Designing a nanobody against a bacterial nucleotidyltransferase domain-containing protein

A surface that mixes hydrophobic side chains, positive charges and exposed backbone poses a chemical problem: a binder must cover the greasy parts without stripping polar groups of water and leaving them unpaired. The site on this target, a bacterial nucleotidyltransferase domain-containing protein, was such a surface.

The target sequence was: MNNIKNINKYLKSAKHIRTINDLKRFLKDYFKGTDVKIYLFGSRARGDNSIYSDIDLAVKSDEDIKEKISLLTEILEESYLPYKVDIVDLKNNSYLEEIVKKEGIRWI

The starting binder, a nanobody of 116 residues, was: QLQLVESGGGLVQAGGSMRLSCAASGTGSIILMGWHRQAPGKQRELVAKIQDETTYYDDSVKGRFTISRDNTKNTVYLQMNSLKVEDTAVYYCAALAEIPDLLWYWGQGTQVTVSS

Modelled complex:
């Protein structure tokens, strides 16, 4: 019951996400009160992207945030962002951890 | 838009030192600044970057180059010591800005030539 109400709230909020600045504000609120850190990686972190390249985000947390990430992915699919946002959990992902160590940029 | 103006390049003998400067002006929220370089016939490569107090250096320059910034001038520096001929390249100041859409801005480039 509460999960359904929260989903509807966030899906309504997705309609106001149109820009990178909207995305950042939304992510800050969505993860408010958590230990989550968010890193850019991929082409936007390397600087070899086009203006509409994917936004690759690596999420770091000591907590289990799999459900939160799954919901976030759904919310952003319903947004008006002109970008695909890829959200990947760093937990138990040593390959991605090395990528983020080398090229990652702390965003949030 | 954000503009980056580099200075400090030129000719230097191997073993010498040189300091590059880059001043950022204009509007935007800068996430980080850094230096890249491109040698003749090679791809542009990251040399060093700085975000807040955190720095990163390419392995080829660690211990010889130091990136720093002047918070009062919105300026980033690259101090290059113990220069080698293979450091010869065009050096580009770069900044990642959130505005308009997580875009990199680049300076015009400054030539650094290290002679033996």
């Amino acid at each position: 019951m509460n999960n359904i109400k929260n989903i509807n709230k966030y899906l309504k909020s997705a309609k106001h996400i149109r820009t990178i600045n909207d995305l950042k504000r939304f992510l800050k609120d969505y993860f408010k009160g958590t230990d989550v850190k968010i890193y850019l990686f991929g082409s936007r972190a390397r600087g070899d992207n086009s203006i509409y390249s994917d936004i690759d985000l690596a999420v770091k947390s000591d907590e289990d945030i799999k459900e939160k990430i799954s919901l976030l992915t759904e919310i952003l699919e319903e947004s008006y962002l002109p970008y695909k946002v890829d959200i990947v959990d760093l937990k138990n992902n040593s390959y991605l951890e090395e990528i983020v160590k080398k090229e990652g940029i702390r965003w949030i | 838009q954000l503009q980056l103006v580099e200075s400090g390049g030129g000719l230097v003998q191997a073993g010498g030192s040189m300091r590059l400067s880059c001043a950022a002006s204009g509007t935007g929220s800068i996430i980080l600044m850094g230096w890249h370089r491109q040698a003749p016939g090679k791809q542009r490569e990251l040399v060093a970057k700085i975000q807040d107090e955190t720095t990163y250096y390419d392995d080829s320059v660690k211990g010889r180059f130091t990136i720093s910034r002047d918070n009062t001038k919105n300026t980033v520096y690259l101090q290059m010591n113990s220069l080698k001929v293979e450091d010869t390249a065009v050096y580009y100041c770069a900044a990642l800005a959130e505005i308009p859409d997580l875009l990199w801005y680049w300076g015009q480039g400054t030539q650094v030539t290290v002679s033996s």

Residues were numbered sequentially along each chain, not by an antibody convention. All structures and changes in binding were computed, and none was checked by experiment.

At the start, the binder's CDR3 loop made most of the contacts, reaching target residues that included Ile20, Lys24, Leu40, Arg44 and Trp107. CDR1 and CDR2 met the target around the strand bearing Ile105 and Arg106. Each design made substitutions in the best binder so far, called the parent, and was compared with it.

Carrying p.Ile31Leu, the binder was predicted to bind better than its parent. In CDR1, Ile31 had only grazed the target strand, whereas Leu31 rested against its Ile105 and Trp107. Moving the branch of the side chain one carbon outward probably let it fit this hydrophobic surface. Binder Glu98 and Ile99 also gained contacts, although Asp101 lost some. This design became the parent.

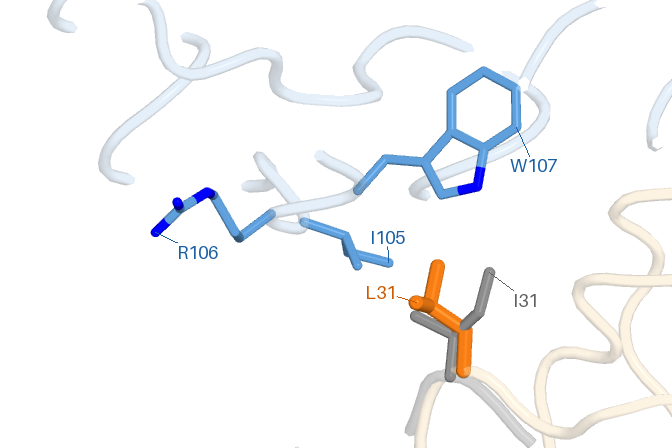
The p.Ile31Leu site, with the old side chain in gray, the new one in orange, and target Ile105, Arg106 and Trp107 in blue. Dashes in these pictures mark polar contacts in a single prediction; the text follows the consensus of the predictions, so the two can differ.

In the p.Asp101Asn variant, modelled binding was weaker than in the parent. This CDR3 residue kept its backbone hydrogen bond to target Arg44 and added a bond to target Tyr83, but binder Glu98 and Ile99 lost their packing against target Trp107 and Asn21, respectively. The negative charge may have been worth more near this basic site than an extra hydrogen bond.

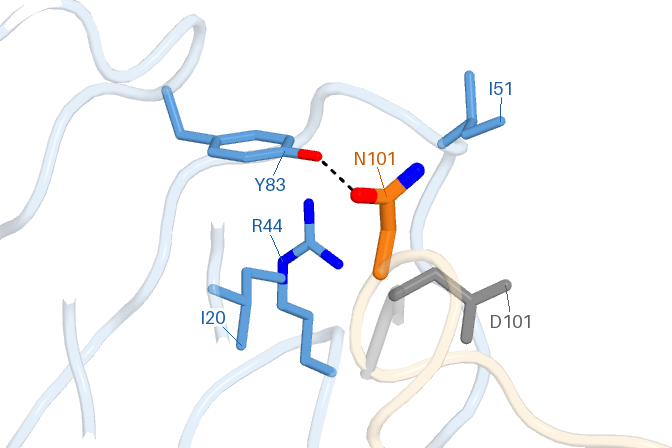
The p.Asp101Asn site with target Ile20, Arg44, Ile51 and Tyr83.

For p.Leu96Phe, the prediction was that binding held about level. Leu96 in CDR3 had touched target Ile105, and the larger ring also reached target Leu40 and Arg44. There was evidently room for an aromatic group, but the added contact brought no clear benefit, and the parent was kept.

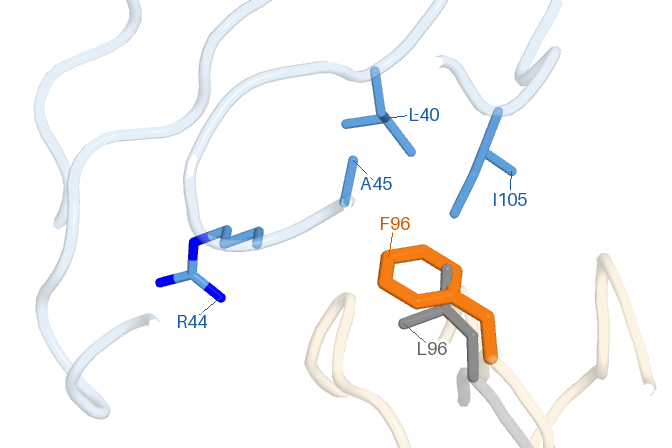
The p.Leu96Phe site with target Leu40, Arg44, Ala45 and Ile105.

According to the structural model, p.Gln51Leu decreased binding. Gln51 in CDR2 had formed a hydrogen bond to the backbone of target Arg106. A leucine side chain cannot make that bond, and it scarcely met the strand, so a polar interaction was apparently given up with little in return.

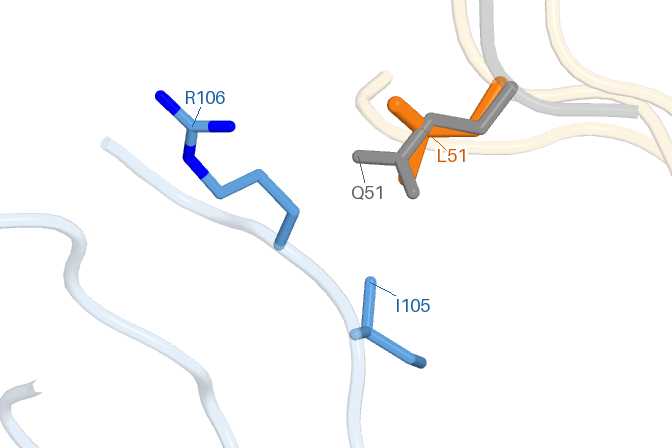
The p.Gln51Leu site with target Ile105 and Arg106.

Next to the parent, the p.Leu96Ile + p.Pro100Thr + p.Asp101Trp variant was predicted to bind far worse. Binder Ile96 almost lost touch with target Ile105, while position 100 stayed marginal. Binder Trp101 gave up the backbone bond to target Arg44 and lay against target Lys24, Lys28 and Trp107, and binder Leu31 lost its packing. The bulky indole may have rearranged the loop, but no single substitution could be blamed.

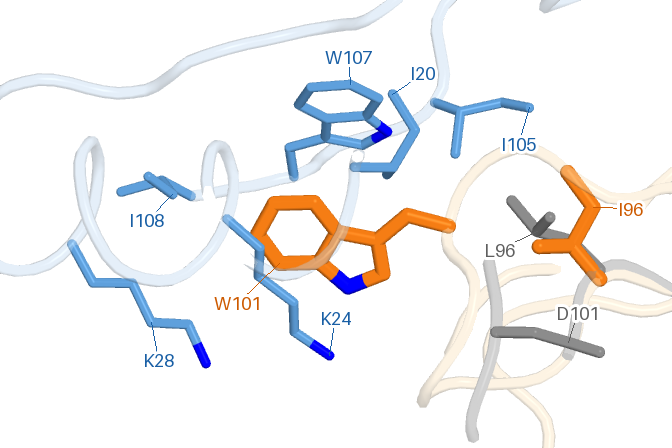
The p.Asp101Trp and p.Leu96Ile sites, with the old binder laid onto the new pose, beside target Ile20, Lys24, Lys28, Ile105, Trp107 and Ile108.

Carrying p.Asp101Arg, the binder was severely impaired in computed binding. The backbone bond to target Arg44 survived, and the loss of packing between binder Glu98 and target Trp107 seemed too small to explain the drop. Electrostatics offered a plausible reading: near a site bearing lysine and arginine, neutralizing Asp101 had hurt, and reversing its charge hurt more.

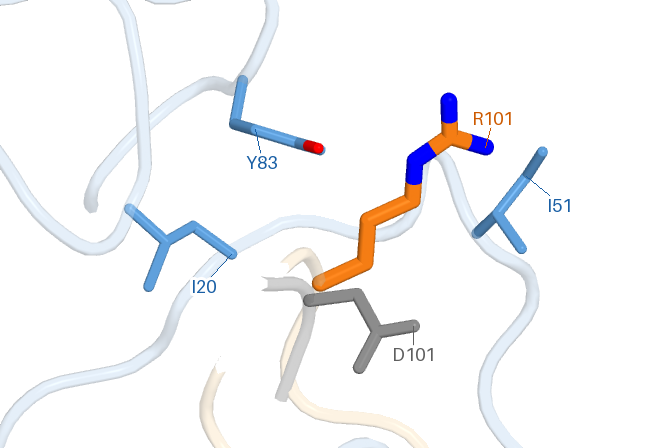
The p.Asp101Arg site with target Ile20, Ile51 and Tyr83.

In the p.Gln51Arg + p.Ile99Leu + p.Leu102Asp variant, the predicted association was weaker than in the parent. Binder Arg51 kept the bond to the target backbone, and Leu99 still met target Asn21 but no longer Ile20. Binder Leu102 had nestled among target Ile20, Leu40 and Trp107, with its backbone bonded to Arg44. Asp102 retained only Ile20 and formed a salt bridge with target Lys24. That ion pair may have been poor compensation for lost hydrophobic contact, although the substitutions were not separated.

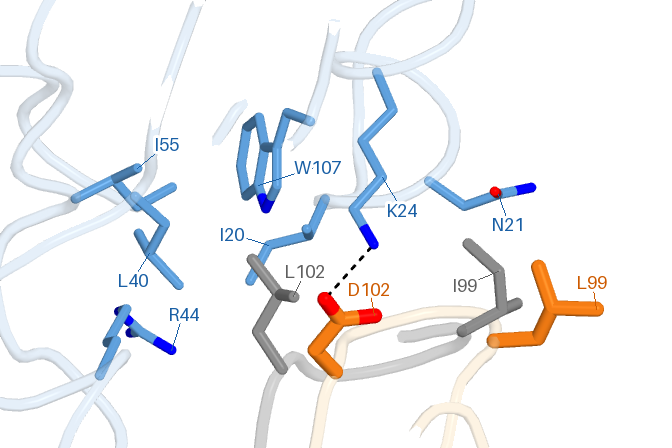
The p.Leu102Asp and p.Ile99Leu sites with target Ile20, Asn21, Lys24, Leu40, Arg44, Ile55 and Trp107.

With p.Gln51Glu, modelled binding worsened. Glutamate still formed a hydrogen bond to the backbone of target Arg106 and added packing against that residue and Ile105, so the contacts did not explain the loss. Perhaps removing water from a carboxylate was costly. Together with the leucine result, this suggested a preference for a polar but neutral side chain.

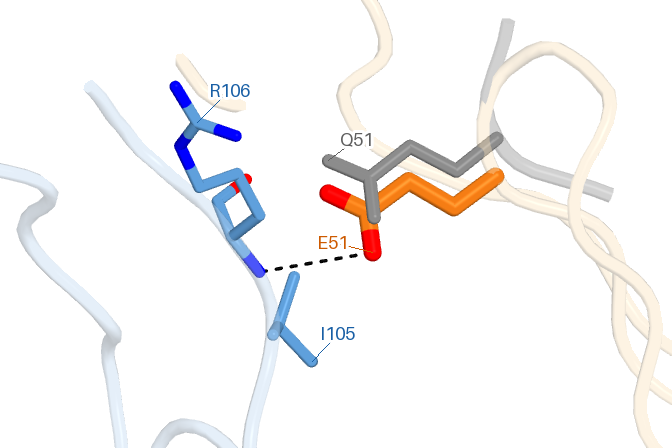
The p.Gln51Glu site with target Ile105 and Arg106.

According to the model, p.Glu98Ala + p.Asp101Ser + p.Leu102Ile greatly decreased binding. The binder could not be placed reliably, so its new contacts were unknown. In the parent, Glu98 had formed a salt bridge with target Lys24 and a hydrogen bond to target Trp107, neither possible for an alanine side chain. Removing both acids while reshaping position 102 probably took too much support from CDR3.

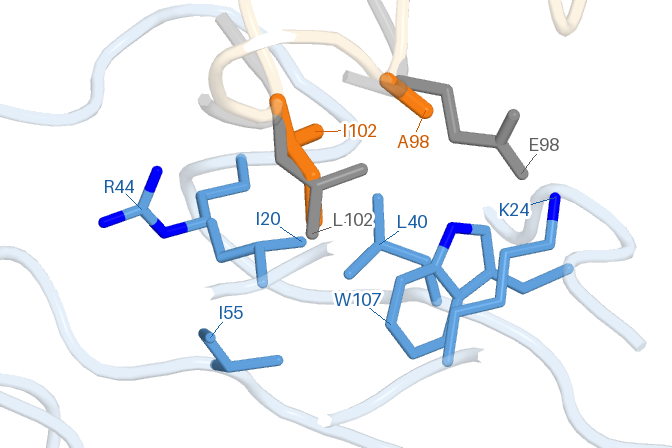
The p.Leu102Ile and p.Glu98Ala sites with target Ile20, Lys24, Leu40, Arg44, Ile55 and Trp107.

Beside the parent, the p.Gln51Phe + p.Leu102Glu + p.Leu103Pro variant was expected to bind much worse. Again no trustworthy arrangement emerged. The binder had lost the amide at 51, acquired a charge where Leu102 met hydrophobic residues, and gained a proline that could constrain CDR3. Any of these might have contributed.

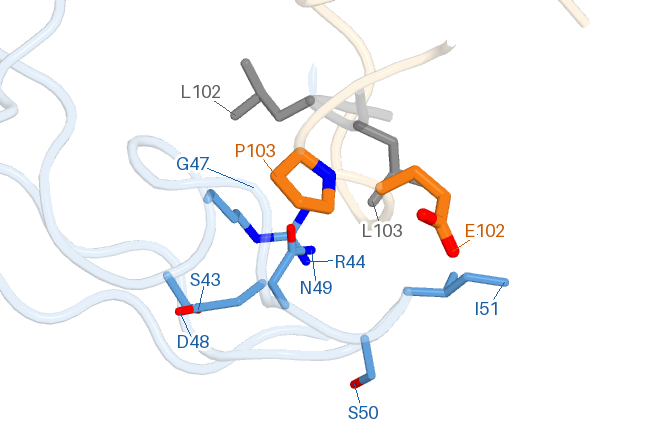
The p.Leu102Glu and p.Leu103Pro sites, with the variant laid onto the parent's pose, beside target Ser43, Arg44 and Gly47 through Ile51.

Carrying p.Leu102Gln, the binder was essentially unchanged in predicted binding, although it shifted on the target. Gln102 kept contact with target Ile20 and bonded to Asn21, leaving Leu40, Arg44 and Trp107. Binder Leu31 lost its packing, while binder Lys49 bonded to the target backbone at Glu103 and Gly104, and binder Tyr56 met target Lys102. The new interactions seemingly balanced the lost ones. The parent, with Leu102, was retained.

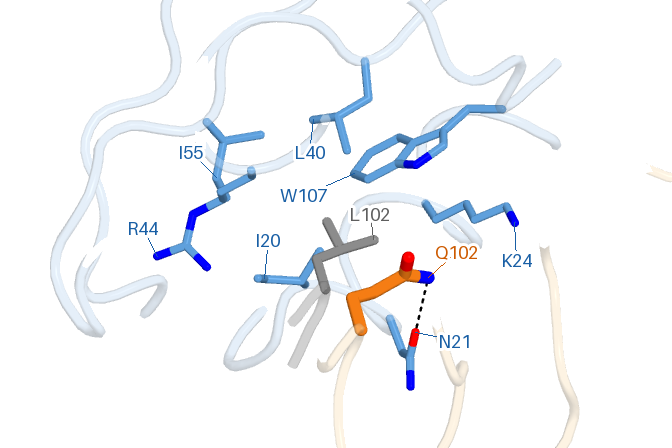
The p.Leu102Gln site with target Ile20, Asn21, Lys24, Leu40, Arg44, Ile55 and Trp107.

In the p.Leu32Val variant, computed binding was about as strong as in the parent. Either side chain at this CDR1 position leaned on target Ile105, suggesting that a smaller hydrophobic group sufficed. The substitution was not carried forward.

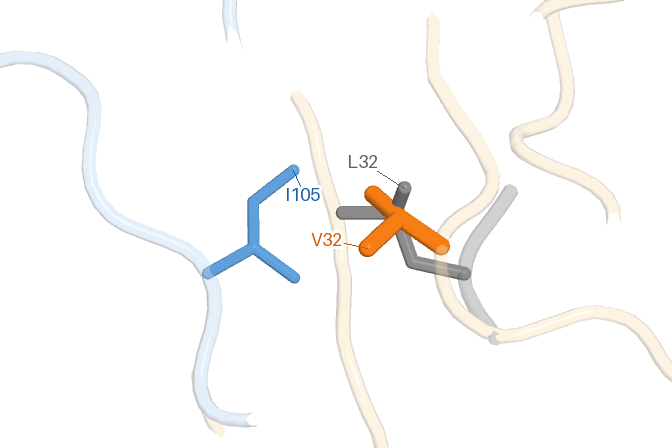
The p.Leu32Val site with target Ile105.

For p.Tyr56Leu + p.Leu96Phe + p.Glu98Asp, the prediction was that binding improved. Binder position 56 had no stable contact before or after. Phe96 spanned target Leu40 and Ile105, while the shorter Asp98 kept the salt bridge to target Lys24 and the hydrogen bond to Trp107. Binder Leu102 gained packing with target Arg44 and Ile55, and binder Trp104 bonded to the backbone of target Ala45. Since Phe96 alone had made little difference, the gain apparently needed at least one of its companions. This design became the parent.

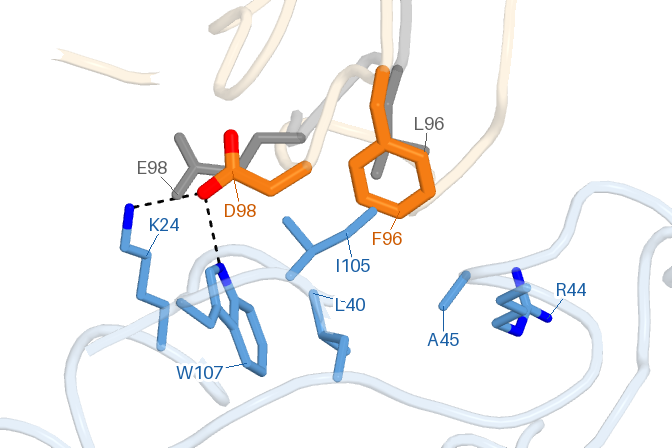
The p.Glu98Asp and p.Leu96Phe sites with target Lys24, Leu40, Arg44, Ala45, Ile105 and Trp107.

According to the structural model, the reversion p.Asp98Glu decreased binding relative to the new parent. Glutamate preserved the polar bonds to target Lys24 and Trp107, but its packing moved from the tryptophan to the lysine, and binder Leu102 no longer lay against target Arg44. With charge held constant, length mattered: the shorter acid may have seated the loop more snugly.

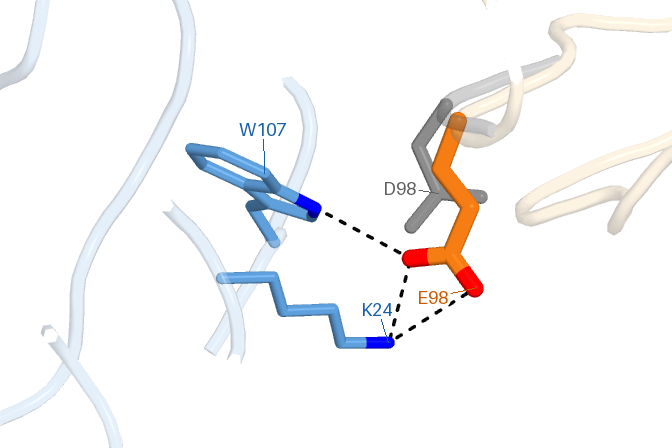
The p.Asp98Glu site with target Lys24 and Trp107.

Compared with the parent, the p.Gln51Arg + p.Asp101Asn + p.Leu102Tyr variant was predicted to bind far worse. No dependable model of the complex resulted. Asn101 had already been unfavorable alone, Arg51 added positive charge near a basic surface, and tyrosine may have been too large for the space Leu102 filled. Their separate shares remained unknown.

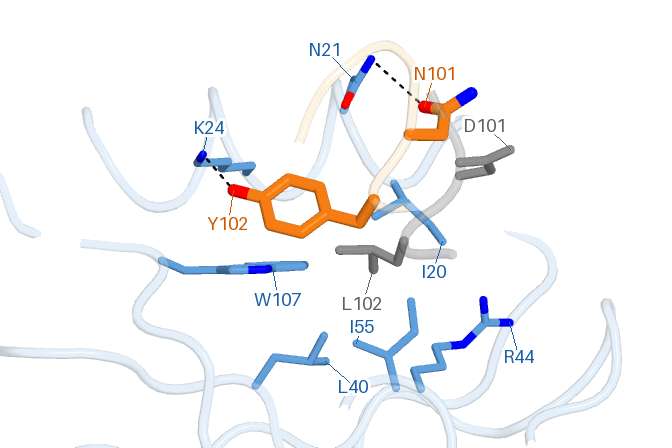
The p.Leu102Tyr and p.Asp101Asn sites with target Ile20, Asn21, Lys24, Leu40, Arg44, Ile55 and Trp107.

Carrying p.Pro100Asn + p.Asp101Tyr + p.Trp104Ser, the binder was greatly impaired in modelled binding. Its Trp104 had bonded to the target backbone at Arg44 and Ala45 and covered Gly47 and Ile105, whereas serine hardly reached the target. Binder Asn100 stayed peripheral, and Tyr101 kept its backbone bond and touched target Ile51. Losing the indole was a likely cause, but so was losing the charge at 101.

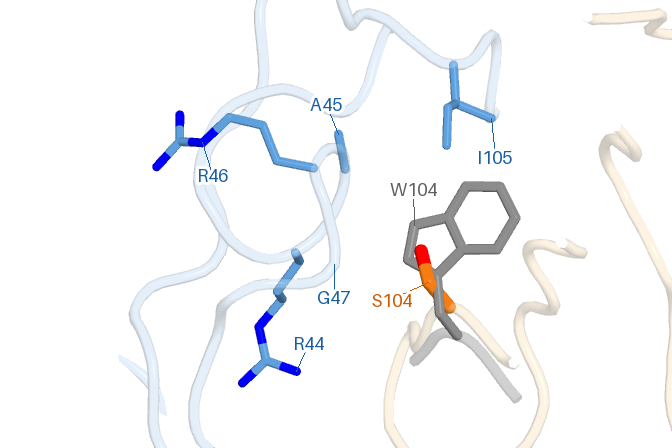
The p.Trp104Ser site with target Arg44, Ala45, Arg46, Gly47 and Ile105.

In the p.Phe96Ile variant, predicted binding was weaker than in the parent. Isoleucine still touched target Ile105 but fell short of Leu40, and binder Ile99 and Leu102 lost packing against target Ile20 and Arg44, respectively. In this background, the ring probably bridged a gap that the smaller, beta-branched side chain could not.

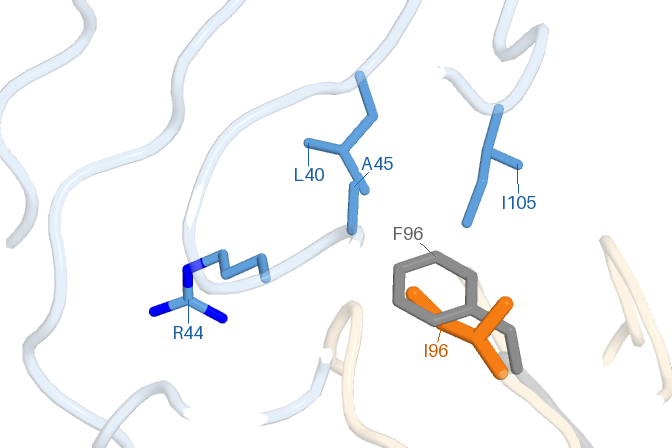
The p.Phe96Ile site with target Leu40, Arg44, Ala45 and Ile105.

The best design overall carried p.Ile31Leu + p.Tyr56Leu + p.Leu96Phe + p.Glu98Asp. It was predicted to bind far better than the starting nanobody, and its interface was modelled with confidence.

Its sequence was: QLQLVESGGGLVQAGGSMRLSCAASGTGSILLMGWHRQAPGKQRELVAKIQDETTLYDDSVKGRFTISRDNTKNTVYLQMNSLKVEDTAVYYCAAFADIPDLLWYWGQGTQVTVSS

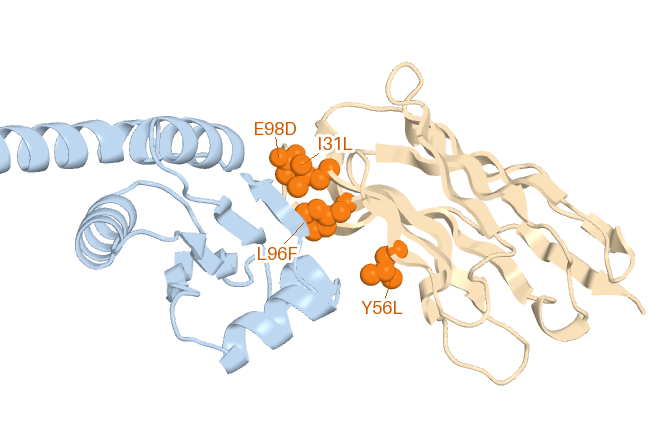
The final complex, with the target in pale blue, the binder in pale orange, and side chains that differ from the start as orange spheres.

The predictions favored a binder that combined fitted hydrophobic side chains with an acidic CDR3. Binder Leu31 covered target Ile105 and Trp107, Phe96 bridged target Leu40 and Ile105, and either leucine or valine served at 32. Binder Leu102 filled the hydrophobic patch around target Ile20 and Leu40, although glutamine was tolerated in a shifted pose. Binder Ile99 and Trp104 also lined the interface, but neither they nor position 56 were tested alone.

Among the binder's polar positions, the predictions favored a short acid at 98 for target Lys24 and Trp107, aspartate at 101, and neutral glutamine at 51 for the backbone of target Arg106. They argued against removing or, above all, reversing the charge at 101, against leucine or glutamate at 51, and against isoleucine at 96. Charged or aromatic residues at 102 and serine at 104 also looked best avoided, though that evidence came only from combined substitutions.